Substitutions in a minibinder against a NUDIX hydrolase

The target was a NUDIX hydrolase from the Rhizobium/Agrobacterium group, possibly a single domain of the protein.

Target sequence: MLDEREKASAVTEAEVQQAGAICLRRSKRELQVLLVTSRRTGRWGLPKGHVEPDETTAEAAAREAFEEGGVRGKVSDQPFGSFHYVKGSPGRAYRVTAHVLVARSSSKLFPEQQVRRTKWFPIDQAVREAANPGLQDLLSKLAHEPICQTMAPHR

Starting binder sequence: DDDDDDDDDASEADKLEAAIQLLEQFKRQARKLRRLFEASSGTPEDYEDFRENAELLLKAYLRAIKKQGLEKEKLAEFEKAMKEAYDKVLQ

Folding the sequences together gives this model.
């Protein structure tokens, strides 16, 4: 009787769709990524949240960059990649579609300022500081992109 | 627990208090944004930056107040108050 129940249990629940922003800026020829803390555990991750019914993932990523990190900029229409996490009991799977956003400005006046810390990390440090392993892999991939390699520090 | 944006179920009184705090936070941030613009050079670019930030603040706070789960009539009251405060900042 294992086969039929195993097949039924292999049907996965749909992942909750979220979008997040990989906010990039240049500071003294150093490429930096914005990370924000999670609200409850204070761990570093991307600004991210649920995609609204009338939004693209790019639009949601840009909105979350402002709401959670105070960052405005130009968001890429194409996702760079995605990562997932599980939350709750029983666990619910979430997929975060990540878009690169080239920062134009940073504001200290944003809605979640009181409950989130934000920090710009050099990209290699952001890879180490990100809490989610899928996010670490995504940032490591980004660090090897041509845009990031042309920003290598002069010697 | 990562990036938990969900609010726990709360009493109607708790939801109302959270909404009041959101409205007051919006007012404070919008007024500060106006003061930063008034202290700027006042170029058309400075004004456009101010307008963009103010609109983004309004949209974000309207979304946050919707998440409080207020009854529709109360939600409409807070939305109206927030939009009135926004209009005042832009005058």

All structures and binding outcomes described here were computed, and none should be taken as a measurement.

1. The predicted binding outcome for p.Asn53Glu, compared with the starting binder, was a loss. In the binder's second helix, Asn53 had lain against target Arg72 and hydrogen-bonded to it. Glutamate formed a salt bridge instead, but the binder shifted, and its first helix lost contacts with target Leu109 and the Phe110 backbone. Those losses probably outweighed the new charge pairing.

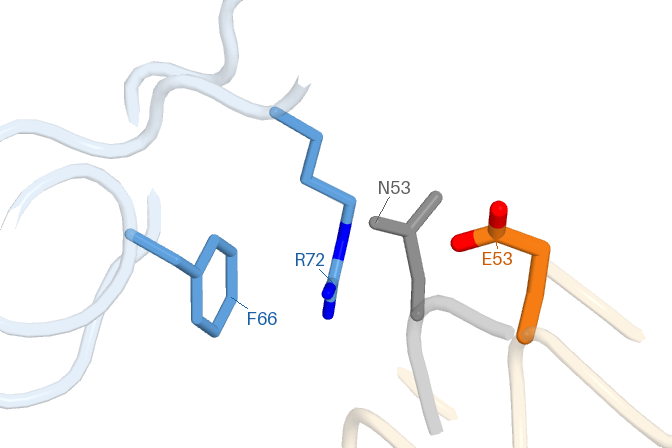
The p.Asn53Glu substitution with target Phe66 and Arg72; close-ups show the old side chain in gray, the new one in orange and target residues in blue. Here and below, any dashes link polar atoms that lie close in one sampled model; the description keeps to bonds found in a majority of the models.

2. Scoring p.Leu36Ile with p.Asp49Glu suggested poorer binding than that of the starting binder. Leu36, in the first helix, had only grazed target Leu109, whereas Asp49, in the second, had formed a salt bridge with target Arg72. Neither replacement made a lasting contact. The lost bridge was the likelier cause, suggesting that charge alone was insufficient when the side chain lengthened.

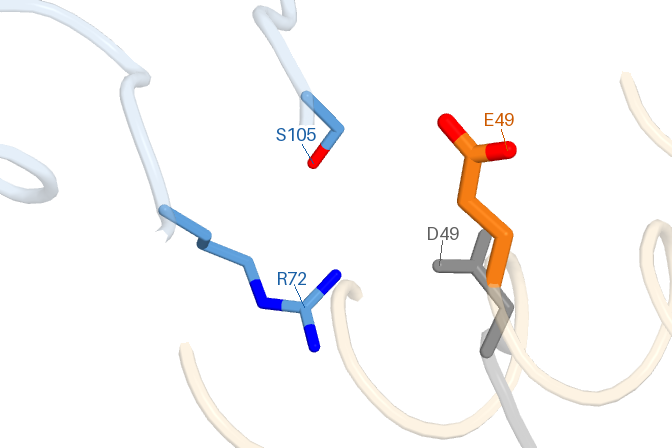
The p.Asp49Glu substitution with target Arg72 and Ser105.

3. As a result of p.Lys32Glu, predicted affinity increased, and this design became the running best. Both side chains rested against target Leu109 from the first helix, while binder Arg63 gained a salt bridge with target Glu52. The local contact did not explain the gain, although removing a positive charge may have suited a target surface rich in arginine and lysine.

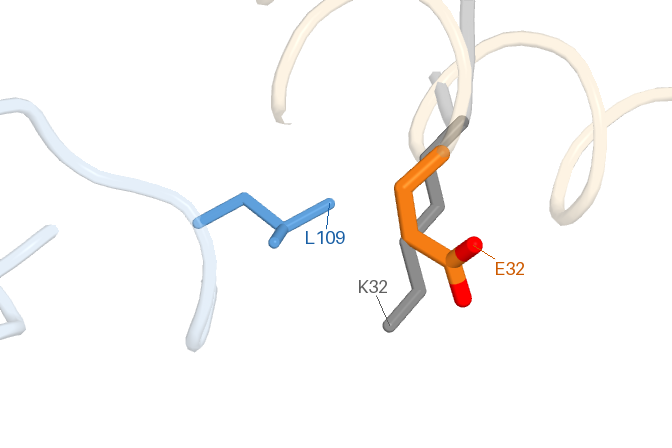
The p.Lys32Glu substitution with target Leu109.

4. Grafting p.Asp3Val onto the running best left its modelled grip about the same, and the substitution was not kept. Asp3, in the binder's acidic N-terminal loop, had hydrogen-bonded to the backbone of target Arg40. Valine made no persistent contact, so that bond apparently contributed little.

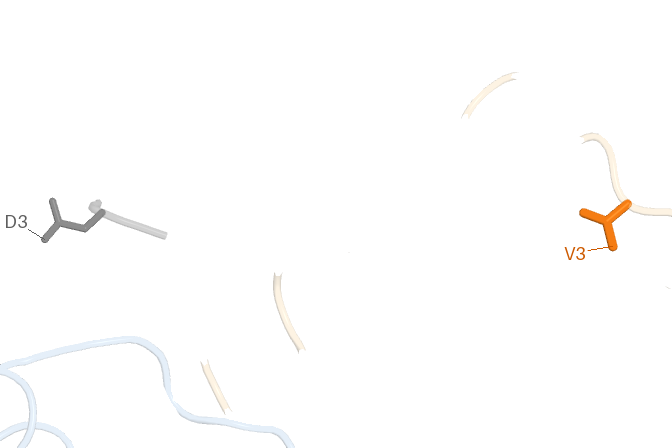
The p.Asp3Val substitution, with the old binder laid onto the new pose and no target residue close enough to draw.

5. Introduced together, p.Asp3Glu and p.Glu32Gln were roughly neutral for predicted binding, and the running best stood. Binder residue 3 exchanged its bond to the target's Arg40 backbone for contact with target Lys87, while Gln32 still met target Leu109. This tolerance of glutamine suggested that the earlier gain at position 32 owed more to removing lysine than to adding an acid.

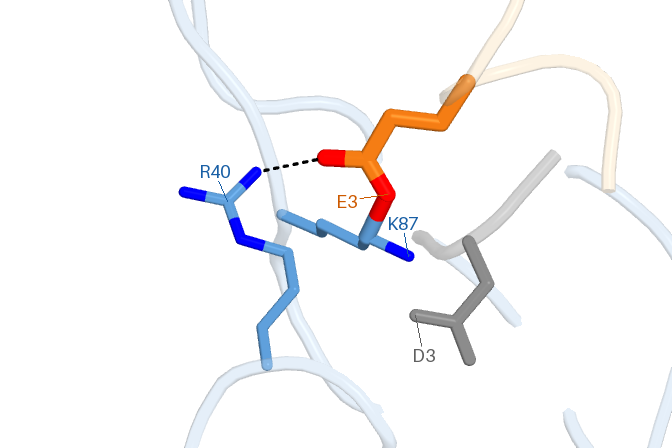
The p.Asp3Glu substitution with target Arg40 and Lys87, the old binder laid onto the new pose.

6. The predicted outcome for p.Gln29Arg, p.Asn53Gln and p.Leu56Phe, against the running best, was a large loss. In the first helix, Gln29 had hydrogen-bonded to target Gln113 and the Phe110 backbone; arginine instead bonded to target Ser107 and the Leu109 backbone and touched Phe66. Binder Gln53 scarcely reached target Arg72, while Phe56, like leucine, lay against target Phe66 and Arg72. The binder shifted, gaining contacts along its second helix, but its Glu32 and Leu33 left target Leu109 and its Gln25 lost a bond to the target's Pro111 backbone. The larger side chains may together have displaced the first helix.

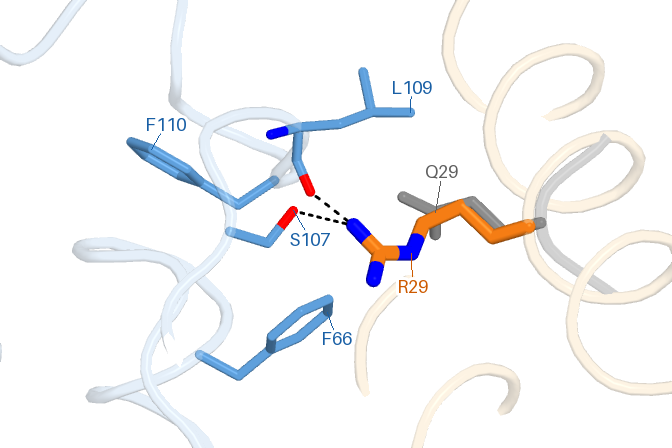
The p.Gln29Arg substitution with target Phe66, Ser107, Leu109 and Phe110, the old binder laid onto the new pose.

7. Scoring p.Asp1Ala suggested essentially unchanged binding, and the running best was retained. The binder's terminal aspartate had formed a salt bridge with target Arg116, whereas alanine found no regular partner. A charge pair at a flexible, solvent-exposed chain end is often worth little.

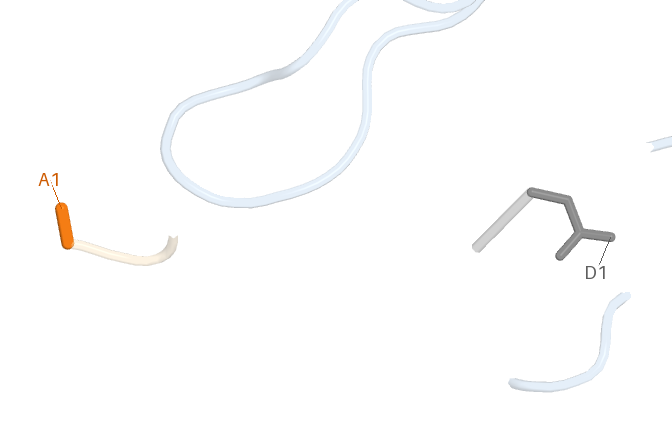
The p.Asp1Ala substitution, with the old binder laid onto the new pose and no target residue close enough to draw.

8. With p.Asp2Tyr, p.Asp6Phe and p.Tyr61Val, predicted affinity fell far below that of the running best. In the binder's loop, Tyr2 settled against target Lys87, which aspartate had only brushed, and position 6 stayed out of steady contact. In the second helix, Val61 lost the contact tyrosine had made with target Pro111, and binder Leu57 left target Phe66. Aromatic rings stack well against proline, so losing Tyr61 plausibly mattered most, although it was not tested alone.

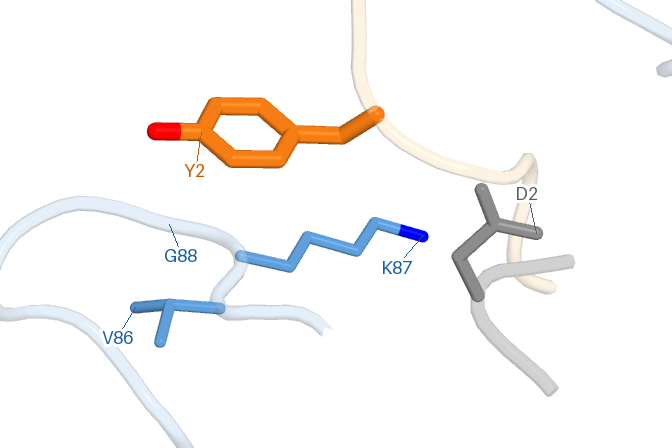
The p.Asp2Tyr substitution with target Val86, Lys87 and Gly88, the old binder laid onto the new pose.

9. Grafting p.Leu36Trp and p.Leu56Lys onto the running best greatly loosened its predicted grip. The binder could not be placed reliably, so its new contacts were unknown. Leu36 had been marginal, but Leu56 had sat against target Phe66 and Arg72. Lysine there would put a positive charge beside an aromatic ring and an arginine, though the bulk of tryptophan could also have contributed.

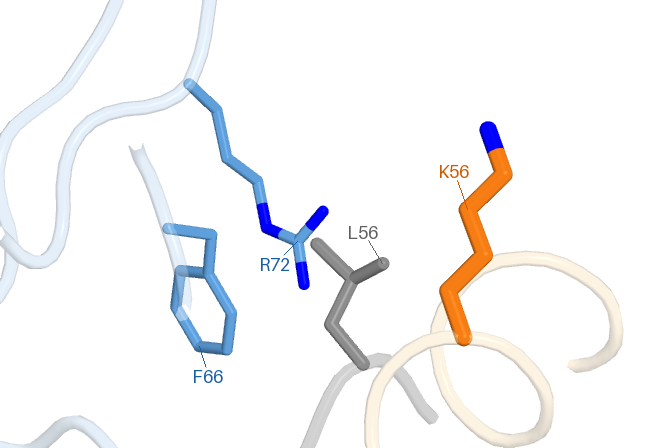
The p.Leu56Lys substitution with target Phe66 and Arg72.

10. Introduced into the running best, p.Leu36Ala, p.Asp49Ser and p.Glu52Lys were a severe setback for predicted binding. Again, no trustworthy binding arrangement emerged. Besides shortening the peripheral Leu36, the design removed the second-helix acids that had formed salt bridges with target Arg72. Replacing one with lysine probably turned attraction into repulsion.

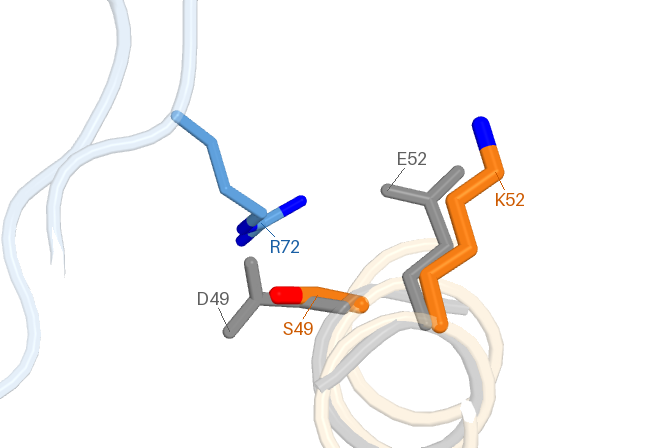
The p.Asp49Ser and p.Glu52Lys substitutions with target Arg72, the variant laid onto the earlier design's pose.

11. The predicted outcome for p.Asn53Val with p.Ala64Leu was a gain over the running best, and both were carried forward. Val53 gave up asparagine's hydrogen bond to target Arg72 and nestled against target Phe66 and Ser107. Further along the second helix, Leu64 just reached target Pro111, where alanine had made no steady contact. Added nonpolar contact probably helped, though the contributions of the two substitutions could not be separated.

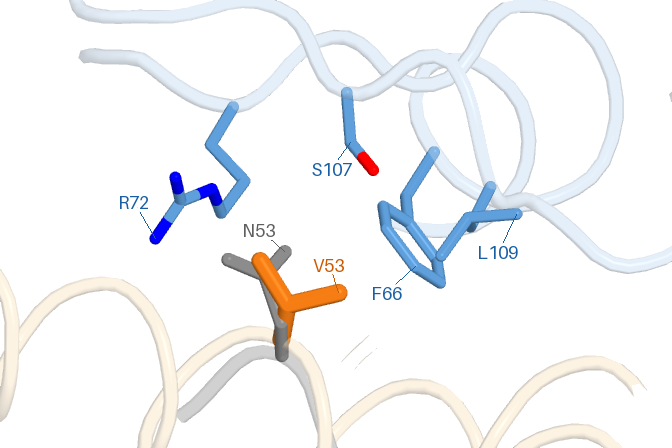
The p.Asn53Val substitution with target Phe66, Arg72, Ser107 and Leu109.

12. Scoring p.Leu33Arg suggested much poorer binding than that of the running best. From the first helix, arginine still touched target Leu109, as leucine had, but binder Val53 lost contact with target Ser107. The contacts alone hardly explained so large a drop; a charged group probably suited this nonpolar site poorly.

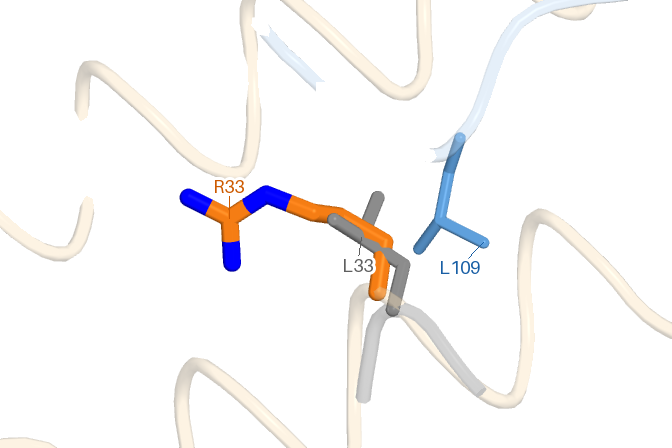
The p.Leu33Arg substitution with target Leu109.

13. After p.Asp6Glu, predicted affinity held about level, and the running best was unchanged. Neither acid at this position in the binder's loop engaged the target consistently, so the extra methylene group apparently had little to affect.

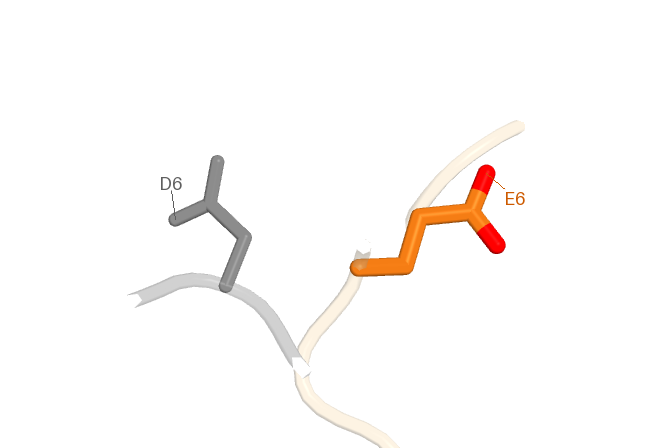
The p.Asp6Glu substitution, with no target residue close enough to draw.

14. Grafting p.Leu36Glu, p.Ala60Gly and p.Tyr61Phe onto the running best improved its predicted grip, and all three were kept. Glu36, like leucine, only skimmed target Leu109. Gly60 loosened alanine's contact with target Glu67, while Phe61 kept a ring against target Pro111. Binder Gln25, Gln29 and Glu52 gained packing with target Gln114, Leu109 and Arg72, respectively, although binder Val53 left target Ser107 and binder Lys67 lost its salt bridge to target Glu52. Glycine may have let the helices settle closer, but no substitution could be credited individually.

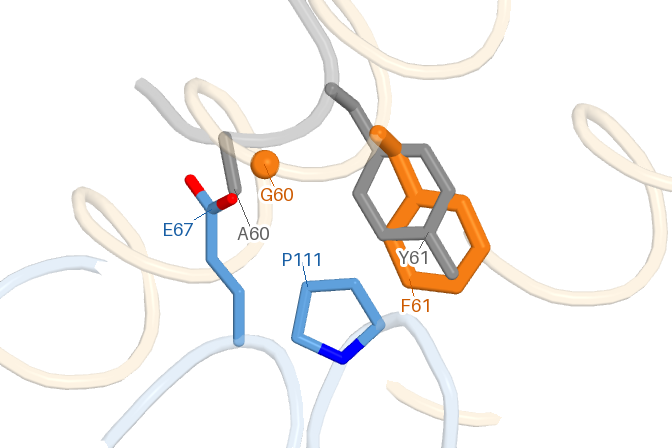
The p.Ala60Gly and p.Tyr61Phe substitutions with target Glu67 and Pro111.

15. Introduced together, p.Asp2Gly, p.Asp49Asn and p.Leu56Tyr were a setback for predicted binding relative to the running best. Gly2 lost aspartate's salt bridge with target Lys48, and Asn49 reduced the bridge with target Arg72 to a hydrogen bond. Tyr56 still met target Phe66 and Arg72, but binder Val53 left Phe66, and binder Leu57 traded target Pro111 for Leu109. Weaker charge pairing and crowding by the ring were both plausible causes.

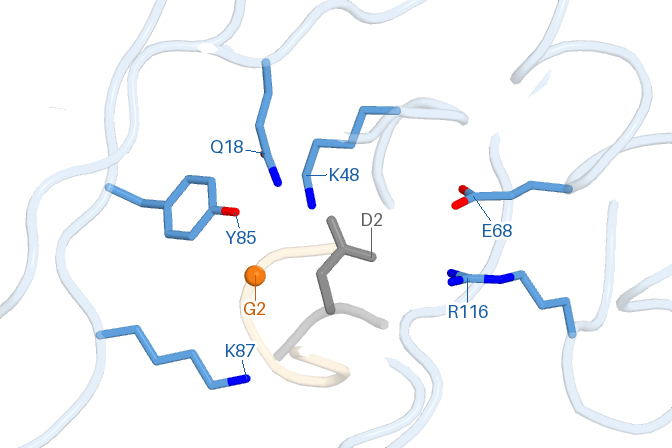
The p.Asp2Gly substitution with nearby target residues, including Lys48, Tyr85 and Lys87.

16. The predicted outcome for p.Leu33Glu with p.Leu64Ile, against the running best, was a loss. Glu33 made only glancing contact with target Ser107 and Leu109, where leucine had fitted against Leu109. Binder Leu64 had by now reached target Pro111 and Glu112, but isoleucine kept only Pro111. Binder Glu52 also lost packing with target Arg72, and a new salt bridge from binder Arg63 to target Glu64 evidently did not compensate. Like the arginine variant, this suggested that position 33 disfavored charge.

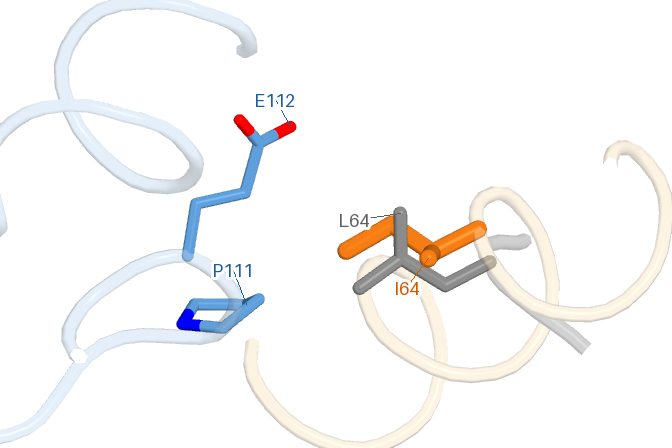
The p.Leu64Ile substitution with target Pro111 and Glu112.

17. Scoring p.Arg51Gln with p.Lys74Asn suggested little change in binding, and neither was kept. These positions, in the binder's second and third helices, made no sustained target contact before or after. Binder Arg63 gained a salt bridge with target Glu64, to no evident benefit.

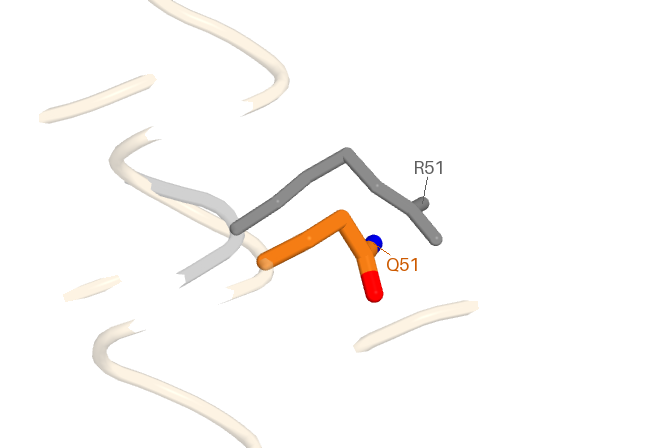
The p.Arg51Gln substitution, with no target residue close enough to draw.

The best design overall was design 14, which combined p.Lys32Glu, p.Leu36Glu, p.Asn53Val, p.Ala60Gly, p.Tyr61Phe and p.Ala64Leu. It was predicted to bind far better than the starting binder, with a confidently modelled interface.

Final binder sequence: DDDDDDDDDASEADKLEAAIQLLEQFKRQARELRREFEASSGTPEDYEDFREVAELLLKGFLRLIKKQGLEKEKLAEFEKAMKEAYDKVLQ

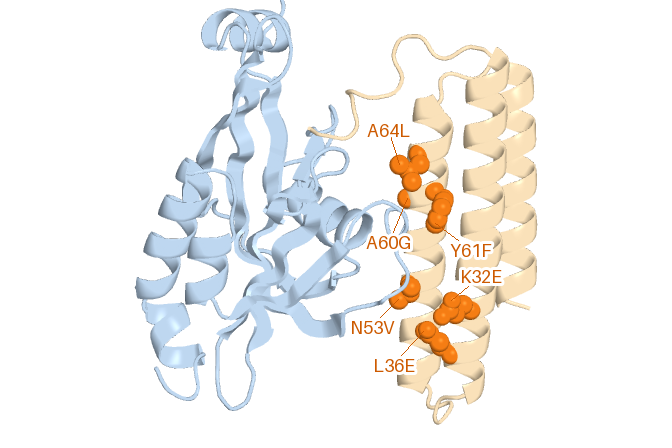
The whole final complex, with the target in pale blue, the binder in pale orange and side chains that differ from the start as orange spheres.

Against this target, the predictions favored a nonpolar surface covering Phe66 and the Leu109 to Pro111 loop. The binder supplied it with Leu33 against Leu109; Val53, Leu56 and Leu57 against Phe66; and an aromatic residue at 61 and leucine at 64 against Pro111. Around that surface, the favored binder had Asp49 and Glu52 paired with target Arg72, Gln29 bonded to target Gln113 and the Phe110 backbone, glutamate or glutamine at 32, and a small residue at 60. Its Arg63 paired with target Glu67 but was never varied.

The predictions disfavored charge at binder positions 33 and 53 and lysine at 32. Designs that replaced Asp49 or Glu52, put lysine or a ring at 56, or removed the ring at 61 also fared worse, though always with other substitutions present. Changes at binder positions 1, 3, 51 and 74 made little difference, and new salt bridges were a poor guide to predicted binding when the surrounding packing was lost.